The target is DNA processing protein DprA from Streptococcus pneumoniae.

Target sequence: MKITNYEIYKLKKSGLTNQQILKVLEYGENVDQELLLGDIADISGCRNPAVFMERYFQIDDAHLSKEFQKFPSFSILDDCYPWDLSEIYDAPVLLFYKGNLDLLKFPKVAVVGSRACSKQGAKSVEKVIQGLENELVIVSGLAKGIDTAAHMAALQNGGKTIAVIGTGLDVFYPKANKRLQDYIGNDHLVLSEYGPGEQPLKFHFPARNRIIAGLCRGVIVAEAKMRSGSLITCERAMEEGRDVFAIPGSILDGLSDGCHHLIQEGAKLVTSGQDVLAEFEF

Starting binder sequence: MKEEMREVARLLKEGANLTVEVGANSIILRLVRPDGEVRIIEVPAKNASRFFGVILENHKKSKVEVRILDPSNPPLFAMVRRFQRQLARQ

Folding the sequences together gives this model.
């Protein structure tokens, strides 16, 4: 059978991981033949093929199809799937969205940082984003703190922004950002690896962060502490050959120690949007 | 690597035509400028993805041809097929 976007969703609901589905899709690109469910189980390398196949056969297609259709989606097989995202480790096989997919065609920069940012951190992000002169779409995760500051700065400057979330598109987390999520979804773009109704689980947010960085040729980081999720996201982006732009902070409060660490490892210290734009001369 | 990526982008923006020759362990980017001057860049397979991204963003004024000389590297070959598919739809 040819694997459709609905079948990808059904495979996920049957217990295959994103990586296991990637193996199946890569195999299918190398051969031009229909795959049986038993072939999918074998190629995926799933731990318990019998359990996977039993779950698959027990799924009510009428119910799951209605759930799947609640929001539009695209897969790694679709033409609109961004090249830079397709080449990351564990690239998301399927993304649900609300808004304008055409934003994926424009140059993009990610903004990451603390959920408990200082006022100075938020203003620093605002200054850098203003200096981008709307040349880059701003990608962030709708978290409190730096993420919110980045989205708001892009919107206030008349620019464009993409939010990548760790929940279903009908689930608002944090609740304080419900209005912001709705606004971005109506006039910009919200992306989620998670289907309708999926709740915020802690492991969703590291997984979501790979998409934020993976959409973008570069990552701006503000107020990242040592051993923070933002630091991990930037380190992985650097390993994938993406630019990391670190906004410096005080050495006294520890809020930017991760940013300073990244600079010591080769990230670019930036104080303006022009420092970022200079690296986007592609 | 970054300098070569910038050079590829610049040449494509200037209208250079590109032939991508795919081997087992590398790709060769052959850029022919409008004045006939040729620039050749060998890219290891591990770096090919980044160069394909640059090509996809900068090829509007250029013709891009892909020649598969050796399809024996499955991850690279799969990547090249994805690249060709995206080229065809642009």

All structures and binding changes described here are computational predictions, not experimental observations.

## Variant 1

Problem: What does Lys2Ala, in the binder's first helix, do to predicted binding?

Solution: The mutation is computed to be unfavorable, and the variant has no reliable placement on the target. Lys2 forms salt bridges with the target's Asp243 and Glu279. Alanine has neither the charge nor the reach for these, which probably explains the loss.

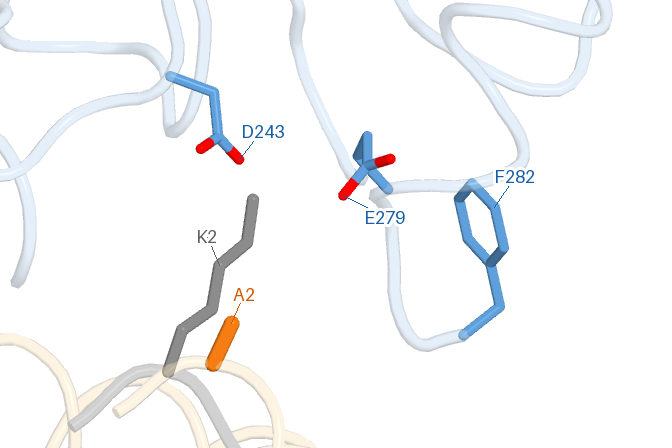
Lys2Ala beside target Asp243, Glu279 and Phe282, with the old side chain gray, the new one orange and target residues blue. These views use one predicted model apiece and draw its polar contacts as dashes; the discussion ignores those that don't recur across predictions.

## Variant 2

Problem: How does the starting design respond to Val32Thr + Ser49Gly + Pro71Leu?

Solution: The combination is computed to be about neutral and is not kept. In the second helix, Gly49 retains serine's backbone hydrogen bond to target Trp83 but gives up its contacts with Glu87. Positions 32 and 71 make no consistent target contact. New packing of binder Phe77 on Asn30 and binder Arg82 on Trp83 may compensate.

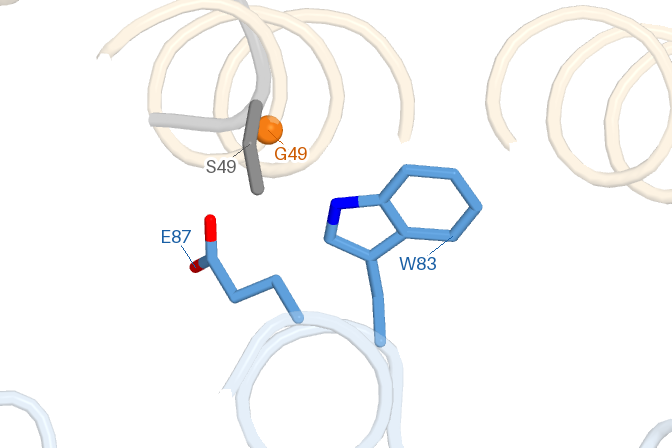
Ser49Gly with target Trp83 and Glu87.

## Variant 3

Problem: What follows from Arg82Phe in the binder's third helix?

Solution: The computed effect is strongly unfavorable, and the binding arrangement becomes uncertain. Arg82 lies against target Glu29 and forms salt bridges with Glu29 and Glu87. An uncharged ring cannot replace those pairings.

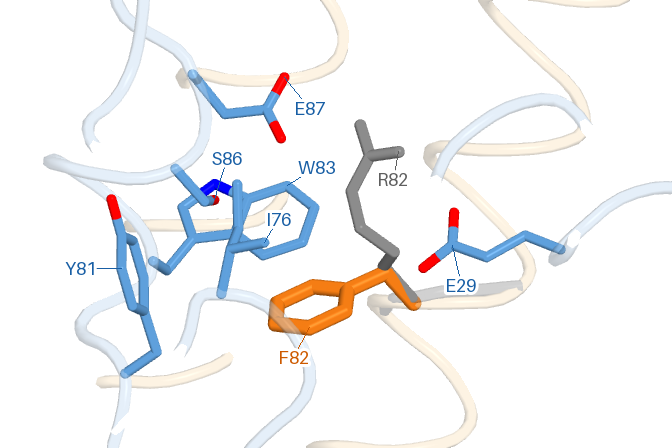
Arg82Phe, laid onto the earlier design's pose, near target Glu29, Trp83 and Glu87.

## Variant 4

Problem: Does Ala78Ile, also in the third helix, change predicted binding?

Solution: It is computed to make little difference and is set aside. Alanine only grazes target Glu26, Glu29 and Asn30, whereas the larger isoleucine packs against Glu26 and Leu77. Binder Ser49 and Arg82 meanwhile exchange some contacts for others, so gains and losses may cancel.

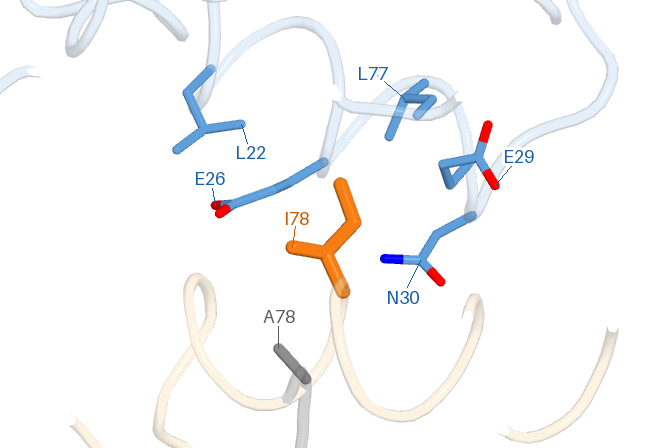
Ala78Ile among target Leu22, Glu26, Glu29, Asn30 and Leu77.

## Variant 5

Problem: How does Ser49Gly + Ala78Ile + Gln90Ser compare with the starting design?

Solution: This set is computed to be strongly favorable and becomes the best design so far. The binder shifts on the target. Gly49 now hydrogen-bonds through its backbone to target Glu87, Ile78 rests on Leu25 and Glu26, and binder Arg50 gains contacts with Glu87 and Arg217. Binder Arg6 and Glu57 lose salt bridges, while position 90 has no lasting contact either way.

No single mutation can take the credit. Ala78Ile alone is neutral, as is Ser49Gly with other partners, so the new fit may depend on the combination.

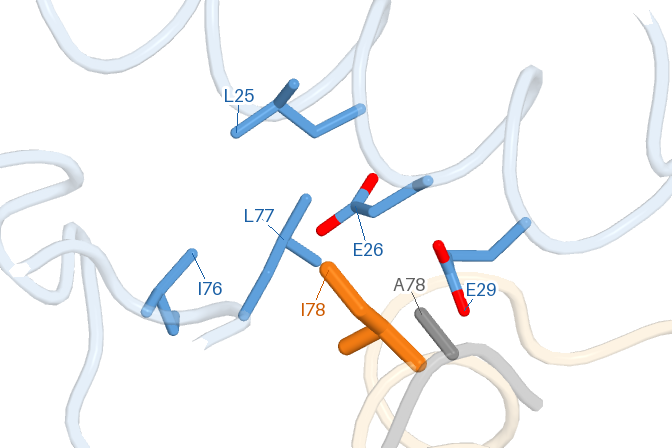
Ala78Ile, with the old binder laid onto the new pose, near target Leu25, Glu26 and Leu77.

## Variant 6

Problem: What happens when Arg50Asn + Phe83Met is added, in the binder's second and third helices?

Solution: The pair is computed to be unfavorable. Asn50 hydrogen-bonds to target Asp84 and Glu87, but lacks arginine's salt bridge to Glu87, its packing on Arg217 and its hydrogen bonds to the Glu240 and Gly241 backbone. Met83 only brushes target Trp83, where phenylalanine packs against it. Either mutation could be responsible.

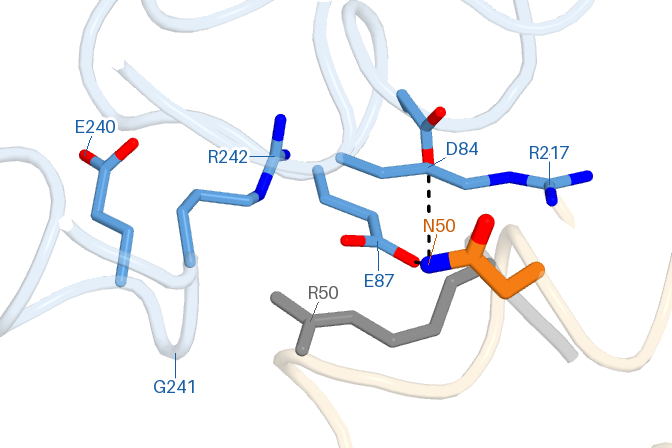
Arg50Asn near target Asp84, Glu87, Arg217, Glu240 and Gly241.

## Variant 7

Problem: What is the effect of Phe77Trp in the binder's third helix?

Solution: A strongly unfavorable change is computed. Phenylalanine lies against target Asn30, and tryptophan covers Glu26 and Glu29 as well. However, binder Ile78 loses Leu25, and Arg50 loses its backbone hydrogen bond to Glu87. The larger ring may disturb how the binder sits.

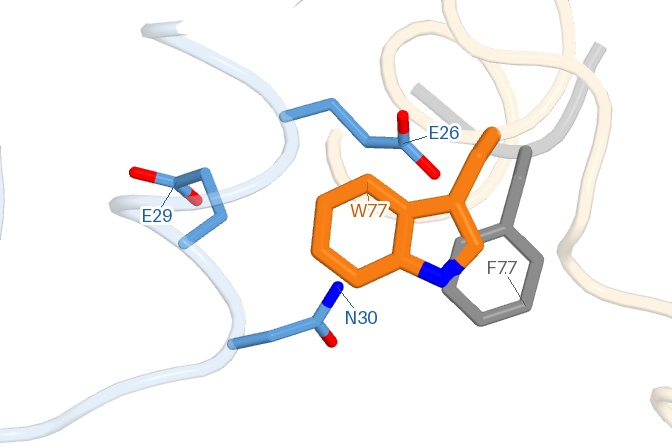
Phe77Trp with target Glu26, Glu29 and Asn30.

## Variant 8

Problem: How does the best design so far fare with Lys46Tyr + Phe52Ile + Arg82Met?

Solution: The trio is computed to be highly unfavorable, leaving no dependable model of the complex. Beforehand, loop residue Lys46 hardly reaches the target, and Phe52 packs against target Trp83. Arg82 lies along Leu77, Tyr81 and Trp83 while hydrogen-bonding to the backbone of Asp78 and Tyr81. Methionine's side chain cannot donate those bonds, a plausible cause, although the other mutations may contribute.

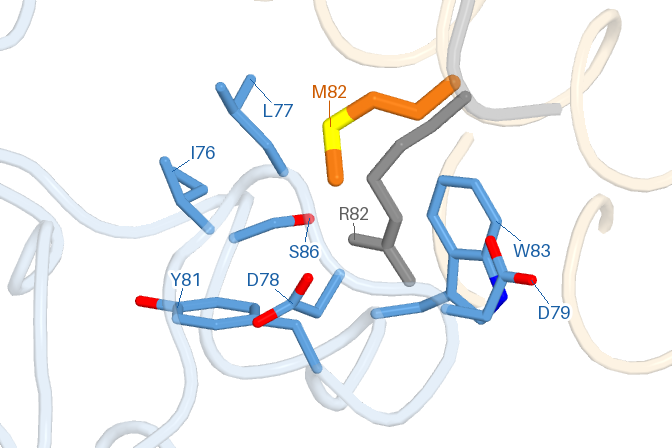
Arg82Met near target Leu77, Asp78, Tyr81 and Trp83.

## Variant 9

Problem: What does Gly49Tyr do in the binder's second helix?

Solution: It is computed to be unfavorable by a wide margin. Tyrosine keeps the backbone hydrogen bond to target Glu87 and adds packing on Trp83, Ser86 and Glu87. Its neighbor Arg50 leaves Arg217 and pairs with Asp84. The contacts do not clearly explain so large a penalty, but the ring may crowd a spot suited to a small residue.

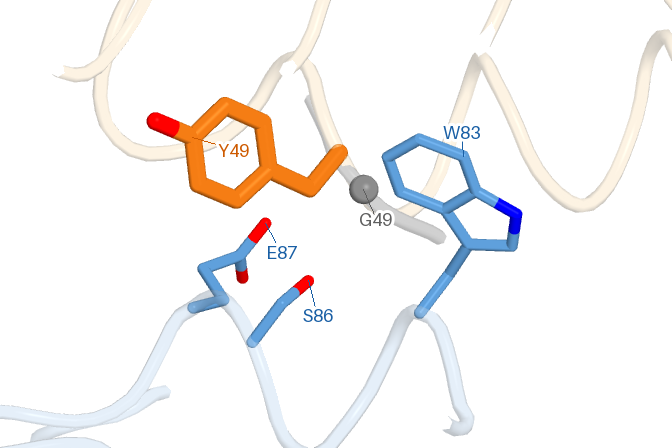
Gly49Tyr with target Trp83, Ser86 and Glu87.

## Variant 10

Problem: What results from Met5Glu + Arg6Pro + Gln86Leu, in the binder's first and third helices?

Solution: The computed result is unfavorable. Glu5 gains a salt bridge to target Arg217, and Pro6 and Leu86 preserve packing on Glu281 and Asp79, respectively. Elsewhere, binder Arg50 loses its bonds to Glu240 and Gly241, and Arg82 comes away from Leu77. Proline may distort the first helix, but its effect is not isolated.

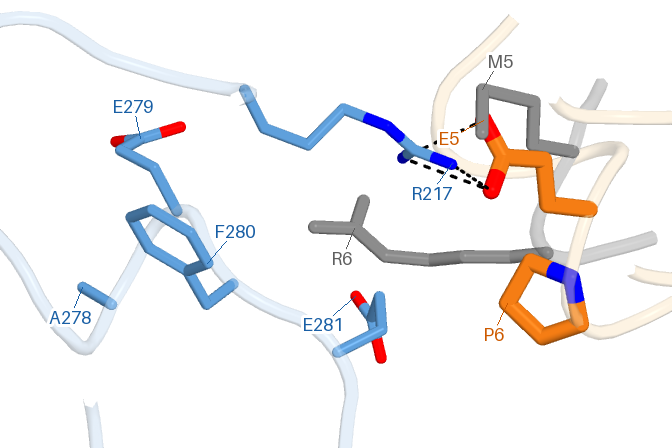
Arg6Pro and Met5Glu near target Arg217, Glu279 and Glu281.

## Variant 11

Problem: Does Asn58Lys, in the binder's second helix, affect predicted binding?

Solution: The mutation is computed to be favorable and is carried forward. Neither residue touches the target consistently, so contacts do not explain the gain. Lysine might stabilize the helix or complement the acidic target surface from a distance.

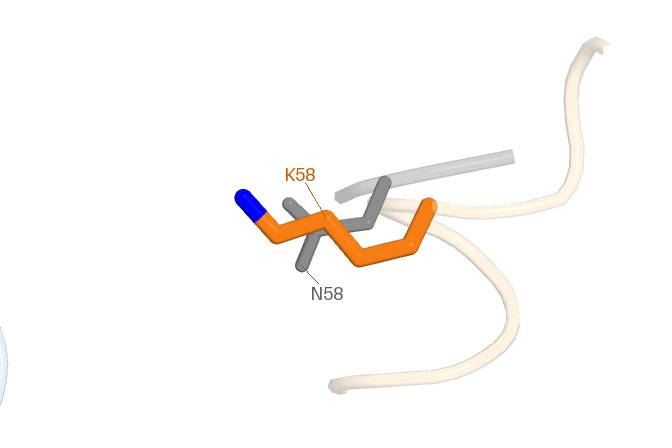
Asn58Lys, with no target residue close enough to be drawn.

## Variant 12

Problem: What does adding Arg50His + Pro71Leu do?

Solution: Together they are computed to be favorable, and both join the best design so far. His50 keeps the backbone hydrogen bond to target Glu87 and the packing on Arg217, and adds a hydrogen bond to Asp84. Arginine's salt bridge and its bonds to Glu240 and Gly241 disappear, but so does its positive charge near target Arg217 and Arg242.

Unlike Asn50, histidine may ease that repulsion while preserving the packing. Loop residue Leu71 only skims Glu26 and Asn30, and binder Pro74 now meets Leu22. Each mutation's share is unresolved.

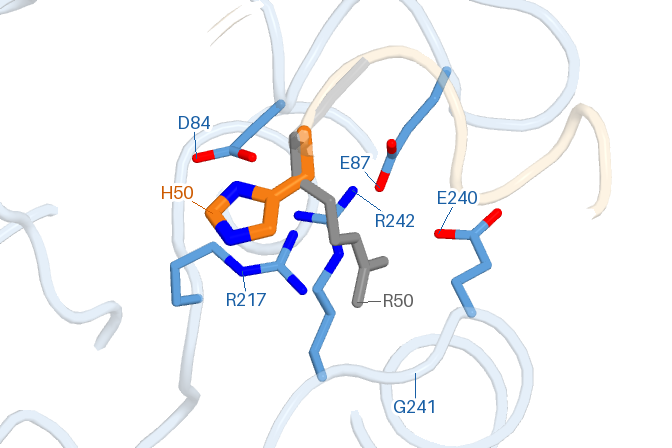
Arg50His near target Asp84, Glu87, Arg217 and Arg242.

## Variant 13

Problem: How does Ile78Lys fare in the binder's third helix?

Solution: It is computed to be very unfavorable, with no trustworthy bound position. Ile78 nestles among target Leu22, Leu25, Glu26 and Leu77. Despite the nearby glutamate, burying a charge among these leucines is probably costly.

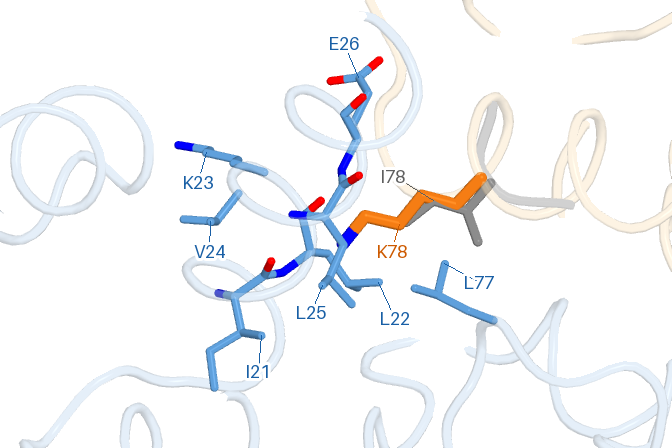
Ile78Lys, laid onto the earlier design's pose, near target Leu22, Leu25, Glu26 and Leu77.

## Variant 14

Problem: What does the binder mutation Arg82Gln do?

Solution: The computed effect is strongly unfavorable, and the binder's placement is uncertain. Glutamine can donate hydrogen bonds, but it is shorter and uncharged. It probably cannot both pack along target Leu77, Tyr81 and Trp83 and reach the backbone of Asp78 and Tyr81 as arginine does.

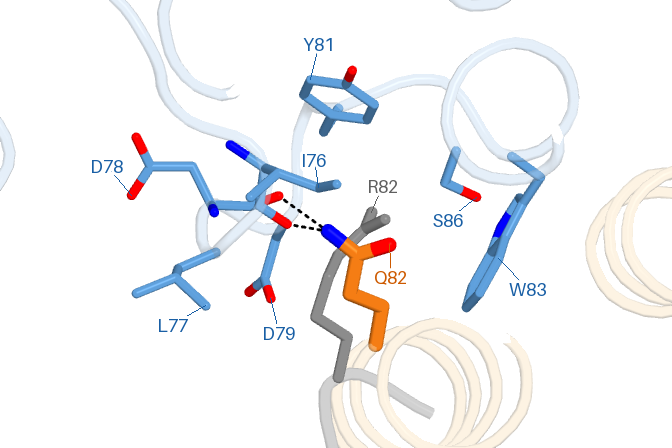
Arg82Gln near target Leu77, Asp78, Tyr81 and Trp83.

## Variant 15

Problem: What is the effect of the binder mutation Phe77Met?

Solution: This change is computed to be favorable and is kept. Methionine retains phenylalanine's packing on target Glu26 but lets go of Asn30. Binder Ile78 gains Ile76, while Pro74 loses Leu22. Given the tryptophan result, a slimmer, flexible side chain may let this helix settle better.

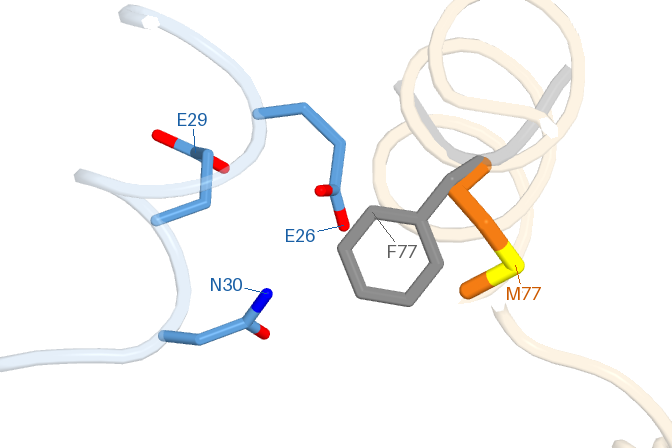
Phe77Met with target Glu26, Glu29 and Asn30.

## What the predictions favor

The best design overall carries Ser49Gly + Arg50His + Asn58Lys + Pro71Leu + Phe77Met + Ala78Ile + Gln90Ser. Its predicted binding is far better than the starting design's, and its interface is modelled with confidence.

Final binder sequence: MKEEMREVARLLKEGANLTVEVGANSIILRLVRPDGEVRIIEVPAKNAGHFFGVILEKHKKSKVEVRILDLSNPPLMIMVRRFQRQLARS

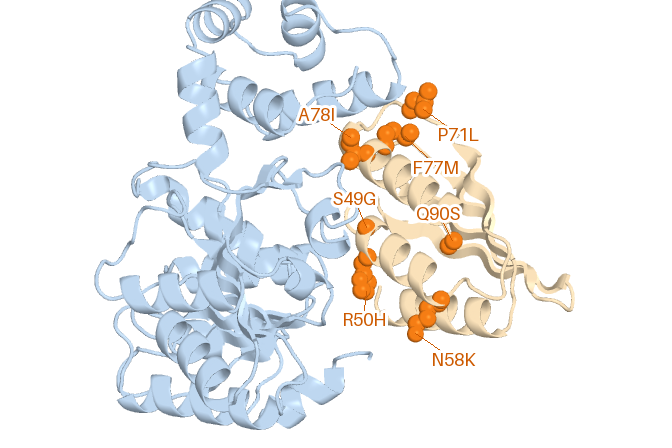
The whole final complex, with the target pale blue, the binder pale orange and side chains that differ from the start as orange spheres.

The predictions favor a third helix with arginine at 82, bonded to the target's backbone, and a hydrophobic residue such as isoleucine at 78, among the target's leucines. Flexible methionine suits position 77. Binder Phe52, Leu56 and Met79 provide a nonpolar surface for target Trp83.

Near target Glu87, the favored design has a small residue at 49 and histidine at 50, though neither benefit is isolated. Positive side chains meet the target's acidic residues: binder Lys2 pairs with Asp243 and Glu279, Arg6 with Glu281, Arg85 with Glu29, and Arg89 with Asp79. Of these pairings, only Lys2's is tested by a single mutation. Lysine is also favored at 58, without direct contact.

The predictions argue against replacing Arg82, removing Lys2's side chain, putting lysine at 78, or placing tyrosine at 49 or tryptophan at 77, even though those rings touch more of the target.